# Mutating an antibody Fv against an RNase NYN domain

The target is an RNase NYN domain-containing protein from Actinomycetota.

Target sequence: MPSGHAVVDGSNIATEGRSEPSLQQLDEAVTQFIAEYDFERVTVIVDASFEHRVAKSERQAARQAIDDNEIITPPAGVIGRGDTFILQVANRANAVVLSNDSFQEFHGTHEWLFNEGRLIGGKPIPGVGWV

Starting Fv, with each chain numbered sequentially: VH: EVQLVESGGGLIQPGGSLRLSCAASGLLFELSYMSWVRQAPGKGLEWVSVITRNGNTYYADSVKGRFTISRDNSKNTLYLQMNSLRAEDTAVYYCARQFGGLISWGQGTLVTVSS VL: DIQMTQSPSSLSASVGDRVTITCQASQDVSVYLNWYQQKPGKAPKLLIYDAFILKTGVPSRFSGSGSGTDFTFTISSLQPEDIATYYCQQDNSYPYTFGQGTRLEIK

This is the structural model for those sequences.
């Protein structure tokens, strides 16, 4: 296989176990995910509101990450949350998706996601990282 | 914002050695694949080498055995050791960060190999 | 090694025109094809990666498509600042390889 490619549902992962997203939690999860799975390519996608929903102390870092393309937002015209864009990218790249969202509404259009190993979840554990 | 600054270029005779450095800031250096890309005067782009986040290295055939890429994550610095230099190695050498393509580039440093 | 062939090698177009550049890989590179813009005396800059993902801050008139061996880069409405040389590059397999470049000029 020419590459291992993962697409991260960044808003979902950053918000797991929280009322608001955390850039630090997202960073820790991506770092641990890369270490465990050693994917060559990682595409981290967040919704357009992400920068303004993280803690005020994280907003400049979040904007910087978006400007540096370390995380990306869906292009204009994507309906609803970014779930459609996440799955479009992952489908085109034959990538694994990291998310705790079940994506059940996409069974008819993205059946590949429900094959073994295509959708991977996890959660943060304080002092340990992402498991 | 990401900044990559190359240094160490200059004029060297064939058979000589030169070490290039690239100081990086504003990025997750330890998670990035880092590459060297070169461009001979008036010519196109040629990928030279990459070092992965895990320290694995890969080279273009034209430089394999003569060039060594390395990184020091504690200093956010990428290196290219160039040995047994030839006239055809004359180029501007760019440091580039790979994170979905070569997303960030330095300004380049000129290496001229000439008698 | 995977050879990347761009077409055309150069072209001239008017402001407002739709411009299309193609890139053909000698072997299947999946979607792992990137497009770069380089202006004289400057480092290249990434416009599009993974065939179709637009780098943050790149104007929406730029787009890319394709997979496998045949890829297309499009400027929907050419602007004066788009004068540059454009390169495709595969990063599917080592060694990574660039196309020979396409020089774009305004009439």
């Amino acid at each position: 296989m020419p590459s291992g490619h993962a697409v991260v549902d960044g808003s979902n992962i950053a918000t797991e176990g929280r009322s608001e997203p955390s850039l630090q939690q997202l960073d820790e999860a991506v770092t641990q995910f890369i270490a465990e799975y050693d994917f060559e390519r990682v595409t981290v996608i967040v919704d357009a509101s992400f920068e303004h929903r993280v803690a005020k102390s994280e907003r400049q870092a979040a904007r910087q990450a978006i400007d540096d393309n370390e995380i990306i937002t869906p292009p204009a015209g994507v309906i609803g949350r970014g779930d459609t864009f996440i799955l479009q990218v992952a489908n085109r790249a034959n990538a694994v998706v990291l998310s705790n969202d079940s994506f059940q509404e996409f069974h008819g259009t993205h059946e590949w996601l429900f094959n073994e190993g295509r959708l991977i979840g996890g959660k943060p554990i304080p002092g340990v990282g992402w498991v | 914002e990401v900044q990559l600054v190359e240094s160490g270029g200059g004029l060297i005779q064939p058979g000589g050695s030169l070490r290039l450095s690239c100081a990086a800031s504003g990025l997750l250096f330890e998670l990035s694949y880092m590459s060297w890309v070169r461009q001979a005067p008036g010519k196109g782009l040629e990928w030279v080498s990459v070092i992965t986040r895990n320290g694995n290295t890969y080279y273009a055939d034209s430089v394999k055995g003569r060039f060594t890429i390395s990184r020091d994550n504690s200093k956010n610095t990428l290196y290219l050791q160039m040995n047994s230099l030839r006239a055809e190695d004359t180029a501007v050498y760019y440091c580039a960060r790979q994170f979905g393509g070569l997303i960030s580039w330095g300004q380049g440093t000129l290496v001229t190999v000439s008698s | 090694d995977i050879q990347m062939t761009q077409s055309p090698s150069s072209l001239s177009a008017s402001v407002g025109d739709r411009v299309t550049i193609t890139c053909q890989a000698s072997q299947d590179v999946s979607v792992y094809l990137n497009w770069y813009q380089q202006k004289p005396g400057k480092a290249p800059k990434l416009l599009i990666y993974d065939a179709f993902i637009l780098k943050t801050g790149v104007p929406s008139r730029f787009s890319g498509s394709g997979s496998g061996t045949d890829f297309t880069f499009t400027i929907s409405s050419l602007q004066p600042e788009d004068i540059a040389t454009y390169y495709c590059q595969q990063d599917n397999s080592y060694p990574y390889t660039f196309g020979q470049g396409t020089r774009l000029e305004i009439k």

All structures and binding changes here are computed predictions, not measurements.

## Trial 1: heavy-chain I103W

Heavy-chain I103, in CDR-H3, rests against the target's loop residue N69. With tryptophan in its place, the design ranks about the same, and the starting Fv remains the running best.

W103 finds no lasting partner, although neighboring heavy-chain L102 now meets N69. Hydrogen bonds appear and disappear elsewhere, so the gains and losses may simply cancel.

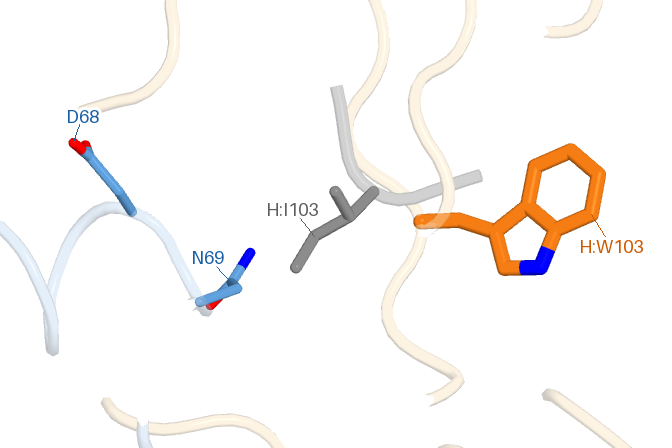
Heavy-chain I103W near target D68 and N69, with the old side chain gray, the new one orange and target residues blue. In every panel, a dashed line is a polar contact in that particular model; the description keeps to bonds found in a majority of the models.

## Trial 2: light-chain Y32G

Light-chain Y32, in CDR-L1, lies against target S3, H5 and R41, and hydrogen-bonds to S3, H5 and the backbone of A93. Replacing it with glycine has a large negative predicted effect.

The model can no longer place the antibody with confidence. Glycine removes both the ring and its hydroxyl, which suggests that this combination of packing and hydrogen bonding anchors the light chain.

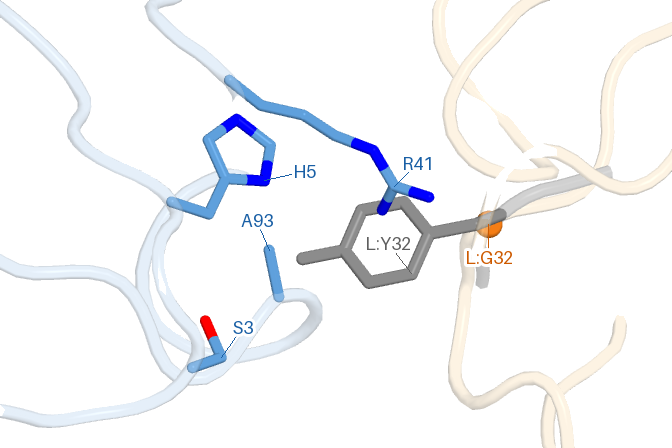
Light-chain Y32G with target S3, H5, R41 and A93.

## Trial 3: heavy-chain L27N, light-chain Y49R and F52Y

Heavy-chain L27, in CDR-H1, only grazes target E70. Light-chain Y49, a framework residue, touches and hydrogen-bonds to target N69, while light-chain F52 in CDR-L2 covers V89 and R92 on a target helix. Computed binding goes up, and all three mutations enter the running best.

R49 hydrogen-bonds to the backbone of N69 and lies along target I72. Y52 keeps the phenylalanine's partners, and N27 stays marginal. Arginine's long, positive side chain plausibly suits this acidic stretch of the target, but the trial cannot separate the three mutations.

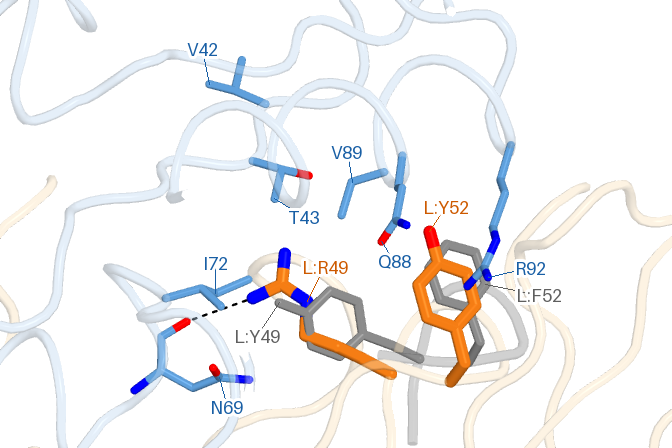
Light-chain Y49R and F52Y with target V42, T43, N69, I72, Q88, V89 and R92.

## Trial 4: heavy-chain N27K and F29R

Heavy-chain N27 hardly reaches target E70. Nearby F29 now sits among target D27, V30, V44, E70 and I71, with a backbone hydrogen bond to E70. The two mutations leave computed binding essentially unchanged, and neither is kept.

K27 makes no persistent contact, while R29 gives up the hydrophobic partners for salt bridges to target D27 and E70. Charge pairing may compensate for the lost packing.

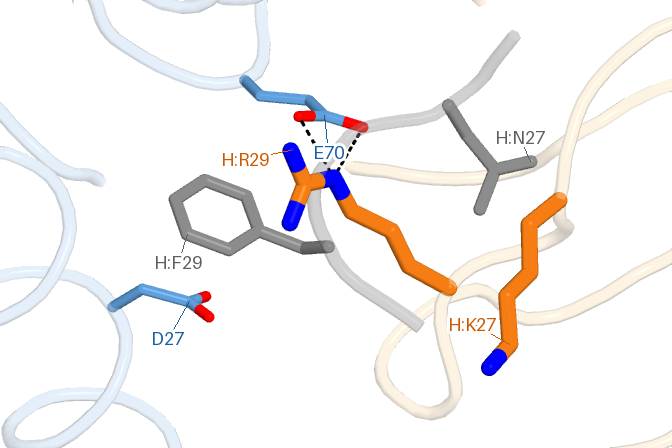
Heavy-chain F29R and N27K with target D27 and E70, the old binder overlaid on the new pose.

## Trial 5: light-chain Y32E and I53F

Light-chain Y32 lies against target H5 and R41 and hydrogen-bonds to H5. Light-chain I53, in CDR-L2, touches target I72 and V89. By the model, the double mutant is far less likely to bind.

No reliable pose emerges. Glutamate might in principle pair with R41, but it lacks tyrosine's broad ring. That loss is the likely cause given trial 2, though the bulkier F53 could contribute.

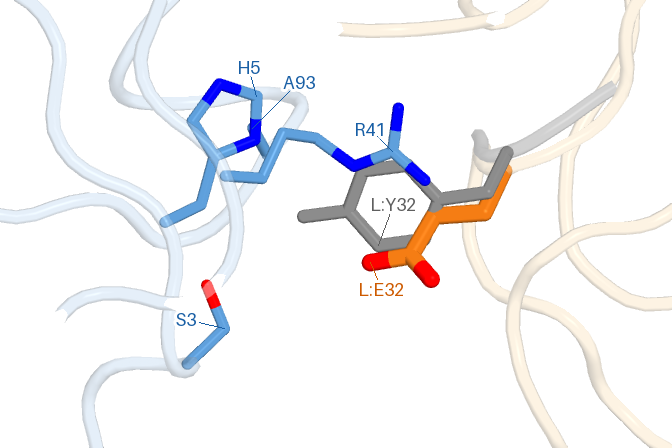
Light-chain Y32E with target S3, H5, R41 and A93.

## Trial 6: heavy-chain I103T, light-chain V31T and Y32R

Heavy-chain I103 skims target D68, N69 and E70. Light-chain V31 rests on target R92 and A93, beside Y32 and its partners H5 and R41. This variant ranks far worse.

Again the pose is uncertain. The threonines cannot be judged separately, but glycine, glutamate and arginine at light-chain 32 have now all accompanied this result. The simplest inference is that the tyrosine matters more than either charge.

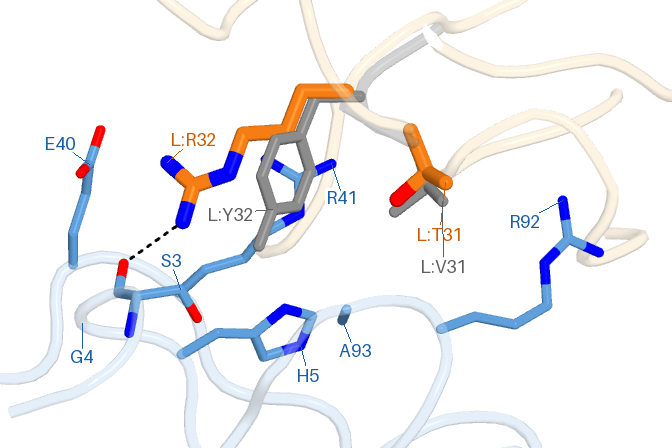
Light-chain Y32R and V31T with target S3, G4, H5, E40, R41, R92 and A93.

## Trial 7: heavy-chain G26N

Heavy-chain G26, in CDR-H1, has only a faint contact with target D68. Asparagine here is expected to enhance affinity, and it joins the running best.

N26 has no stable contact of its own. Instead, heavy-chain N27 gains a hydrogen bond to target E70, and heavy-chain L28 reaches target D27 and I71. Replacing a flexible glycine may favor a loop shape that presents these neighbors better.

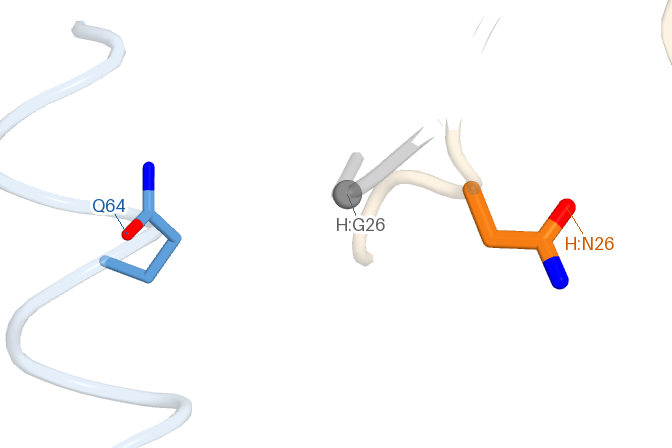
Heavy-chain G26N near target Q64.

## Trial 8: heavy-chain L28F and light-chain K55A

Heavy-chain L28 occupies a patch formed by target L23, D27, A65 and I71, and its backbone hydrogen-bonds to E70. Light-chain K55, in CDR-L2, leans on target N69. The predicted effect is positive, so both mutations are carried forward.

F28 keeps the leucine's partners, while A55 largely withdraws from N69. Light-chain T56 gains contact with target D67 and a backbone hydrogen bond to N69, although some contacts elsewhere are lost. The ring may fill its mostly hydrophobic patch better, or alanine may let CDR-L2 settle closer; neither is tested alone.

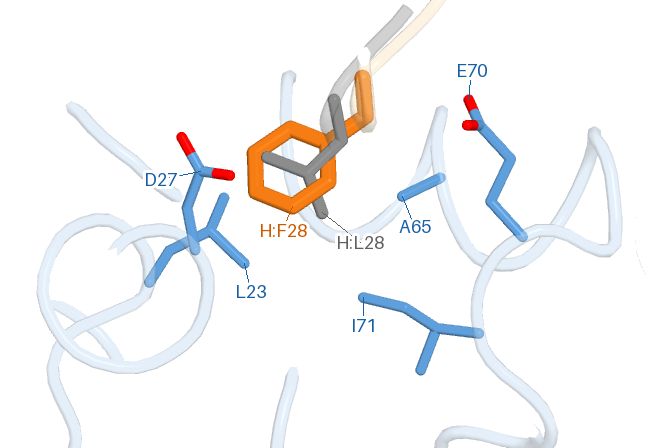
Heavy-chain L28F with target L23, D27, A65, E70 and I71.

## Trial 9: heavy-chain N27L, light-chain R49Y and Y52F

These mutations reverse trial 3. Heavy-chain N27 brushes target E70, light-chain R49 holds the target's N69 backbone and I72, and light-chain Y52 rests on target R92. Computed binding drops sharply.

Y49 still touches I72 but lacks the backbone hydrogen bond, and F52 touches V89 and R92. L27 takes over target L23 and A65, while heavy-chain F28 shifts toward V30 and E70. Both the lost bond and the rearranged CDR-H1 are plausible causes.

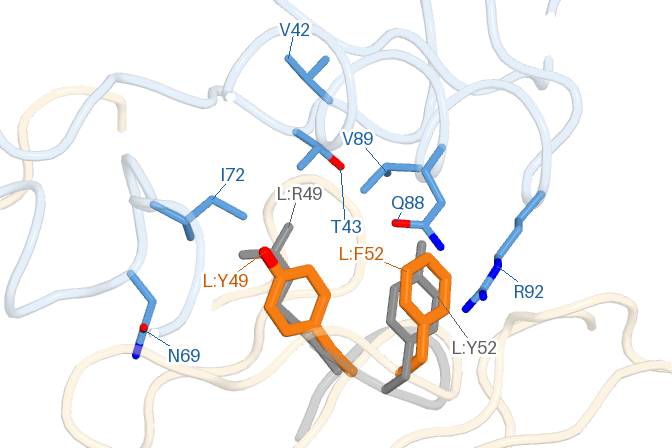
Light-chain Y52F and R49Y with target V42, T43, N69, I72, Q88, V89 and R92.

## Trial 10: heavy-chain F99V and S104A

In CDR-H3, heavy-chain F99 lies against target E70, and S104 just reaches target D68. The pair of mutations ranks worse.

V99 leaves E70 and only grazes target V42, while A104 has no regular partner. New polar contacts to target D38 and E40 evidently do not compensate. Valine is probably too short to replace the ring, though the serine's loss may also count.

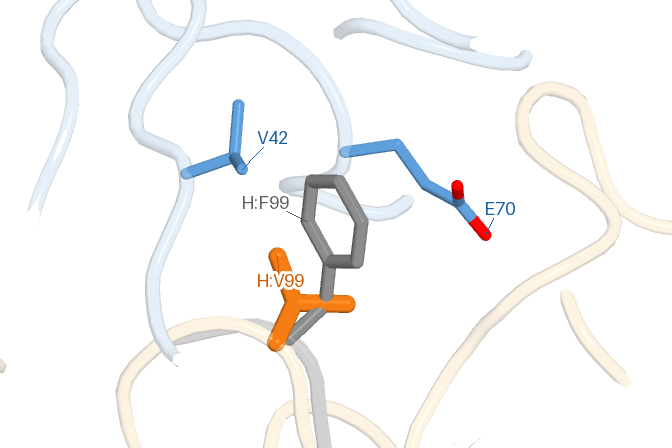
Heavy-chain F99V with target V42 and E70.

## Trial 11: heavy-chain F28L and I103L, light-chain Y52P

Heavy-chain F28 fills the target's L23, D27, A65 and I71 patch, heavy-chain I103 touches target N69 and E70, and light-chain Y52 meets target R92. Together, these mutations are expected to reduce affinity.

L28 leaves the patch, and heavy-chain F29 loses target V30. L103 contacts N69 and bonds to it through its backbone, while P52 still touches R92. Leucine occupied the patch before trial 8, so its departure may reflect the combination rather than size alone.

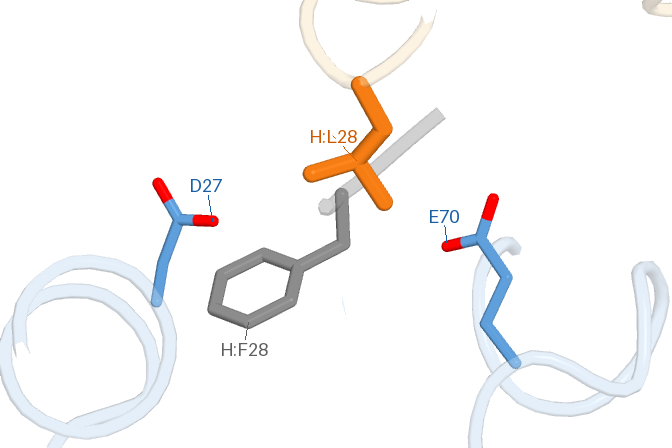
Heavy-chain F28L with target D27 and E70, the old binder overlaid on the new pose.

## Trial 12: heavy-chain Y33W

Heavy-chain Y33, in CDR-H1, makes slight contact with target E40. Tryptophan has no clear predicted effect and is not adopted.

W33 reaches both I34 and E40 on the target, but heavy-chain R53 loses its hydrogen bond to the E40 backbone. The extra packing may only offset that loss.

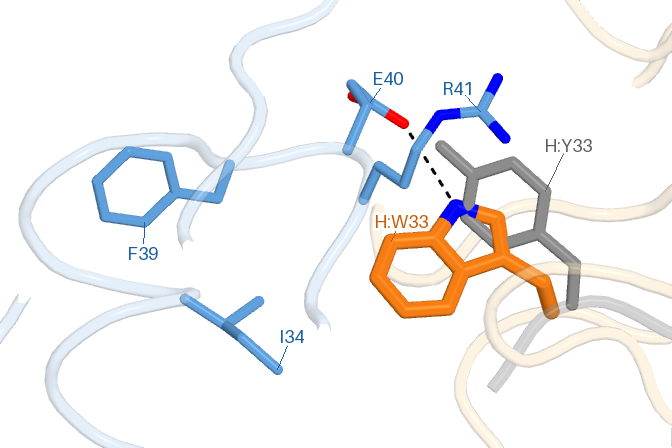
Heavy-chain Y33W with target I34, F39, E40 and R41.

## Trial 13: heavy-chain I103W, light-chain Y52N and D91N

Heavy-chain I103 touches target N69 and E70, and light-chain Y52 touches target R92. Light-chain D91, in CDR-L3, holds target R41 through a salt bridge and a backbone hydrogen bond. The model finds this variant much less likely to bind.

N91 keeps the backbone bond but cannot form the salt bridge. N52 still meets R92, W103 disengages, and heavy-chain F28 loses much of its patch. Since I103W was neutral in an earlier background, suspicion falls on the lost charge or the lost ring at light-chain 52.

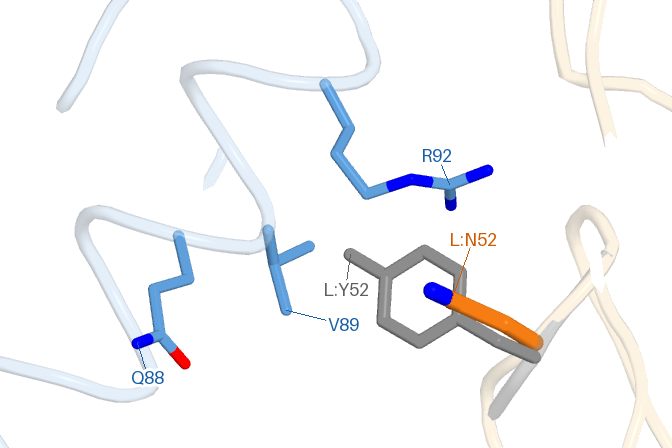
Light-chain Y52N with target Q88, V89 and R92.

## Trial 14: heavy-chain L31N and light-chain R49E

Heavy-chain L31, in CDR-H1, rests on the target's helical T31. Light-chain R49 bonds to the target's N69 backbone and lies along I72. With both replaced, computed binding goes down.

N31 loses its hold, and E49 scarcely reaches I72. Glutamate cannot donate arginine's hydrogen bond and brings negative charge toward an acidic region. That is a likely penalty, though the lost leucine packing may share the blame.

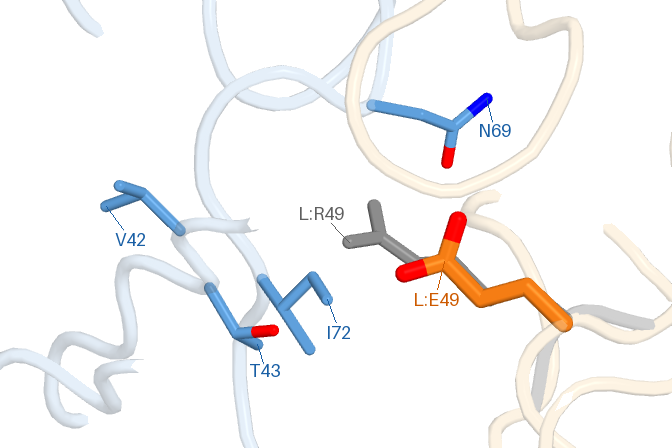
Light-chain R49E with target V42, T43, N69 and I72.

## Trial 15: light-chain R49Y, Y52F and A55I

On the light chain, R49 engages target N69 and I72, Y52 meets target R92, and A55 is barely within reach of N69. The predicted effect is strongly negative.

I55 now touches N69, and F52 adds target V89, but Y49 only skims target T43 and I72. Heavy-chain F28 again loses L23 and A65. Trial 9 shares R49Y and Y52F, so that pair is the likelier cause.

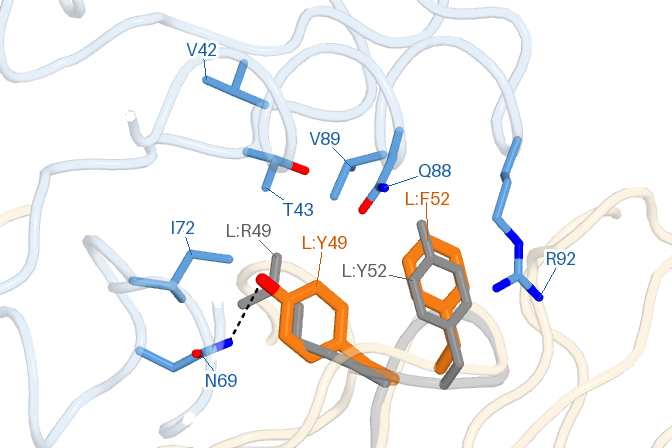
Light-chain R49Y and Y52F with target V42, T43, N69, I72, Q88, V89 and R92.

## Trial 16: light-chain R49T

Here only light-chain R49, the partner of target I72 and the N69 backbone, is changed. Threonine is expected to reduce affinity greatly.

T49 makes no sustained contact, and heavy-chain V2 and F29 lose backbone hydrogen bonds to target D68 and E70. This single mutation shows that the position matters to the prediction. Arginine's reach and hydrogen bonding probably help seat the whole target loop, which also fits the tyrosine and glutamate variants.

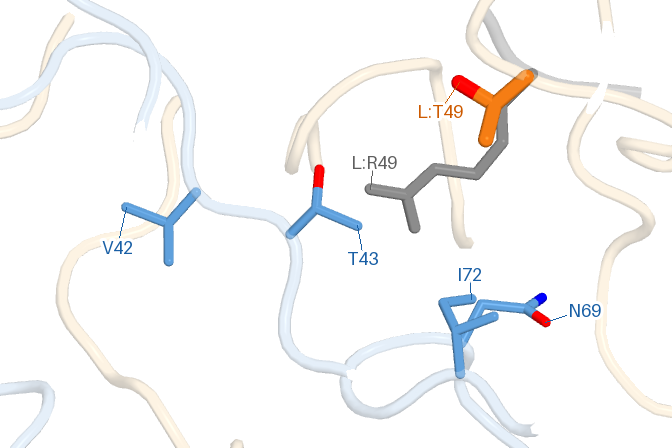
Light-chain R49T with target V42, T43, N69 and I72.

## Trial 17: heavy-chain N27I, F29V and Y33I

Heavy-chain N27 and Y33 lightly touch target E70 and E40, respectively. Heavy-chain F29 sits among target V30, V44, E70 and I71. The triple mutant ranks worse.

I27 remains marginal and I33 rests on E40, but V29 disengages and heavy-chain F28 loses target L23, D27 and A65. Unlike arginine in trial 4, valine offers neither reach nor charge to replace the ring, which may loosen CDR-H1.

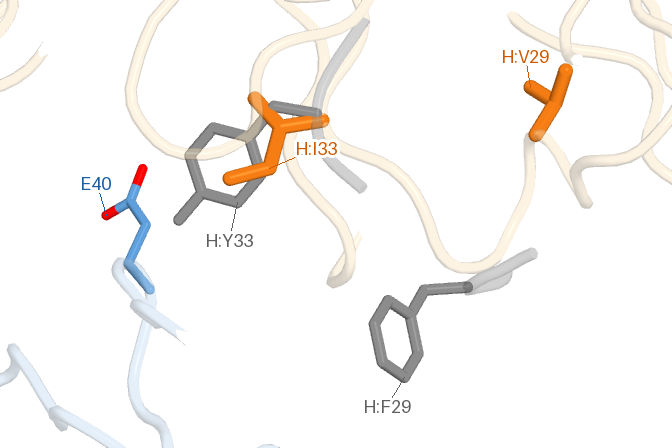
Heavy-chain F29V and Y33I near target E40, the old binder overlaid on the new pose.

## The overall best design

The design from trial 8 is the overall best. It carries heavy-chain G26N, L27N and L28F with light-chain Y49R, F52Y and K55A. It ranks far better than the starting Fv, and its predicted interface is confident.

Final sequence: VH: EVQLVESGGGLIQPGGSLRLSCAASNNFFELSYMSWVRQAPGKGLEWVSVITRNGNTYYADSVKGRFTISRDNSKNTLYLQMNSLRAEDTAVYYCARQFGGLISWGQGTLVTVSS VL: DIQMTQSPSSLSASVGDRVTITCQASQDVSVYLNWYQQKPGKAPKLLIRDAYILATGVPSRFSGSGSGTDFTFTISSLQPEDIATYYCQQDNSYPYTFGQGTRLEIK

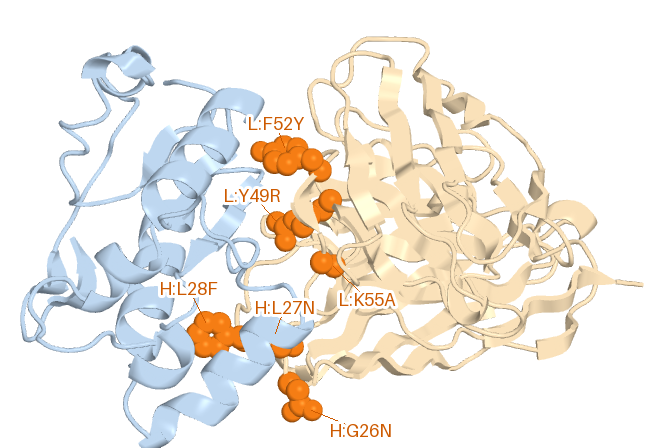
The final complex, with the target pale blue, the binder pale orange and side chains that differ from the start as orange spheres.

## What this target wants from a binder

The predictions favor gripping the target's N69 to I72 loop with both chains. Light-chain 49 prefers a long hydrogen-bond donor, arginine, while heavy-chain R97 forms a salt bridge with E70 and heavy-chain F99 lies against it. Beside that loop, phenylalanines at heavy-chain 28 and 29 cover the hydrophobic surface around target L23, V30, V44, A65 and I71. Asparagine at heavy-chain 26 appears to help position them.

Around target H5 and R41, the predictions favor tyrosine at light-chain 32 and, less certainly, aspartate at light-chain 91. Tyrosine at light-chain 52 and alanine at 55 belong to the best design, but neither was tested alone.

The model argues against replacing light-chain Y32 or R49, and probably against shrinking heavy-chain F29 or F99 to valine. Extra bulk at heavy-chain 33 or 103 brings no predicted gain.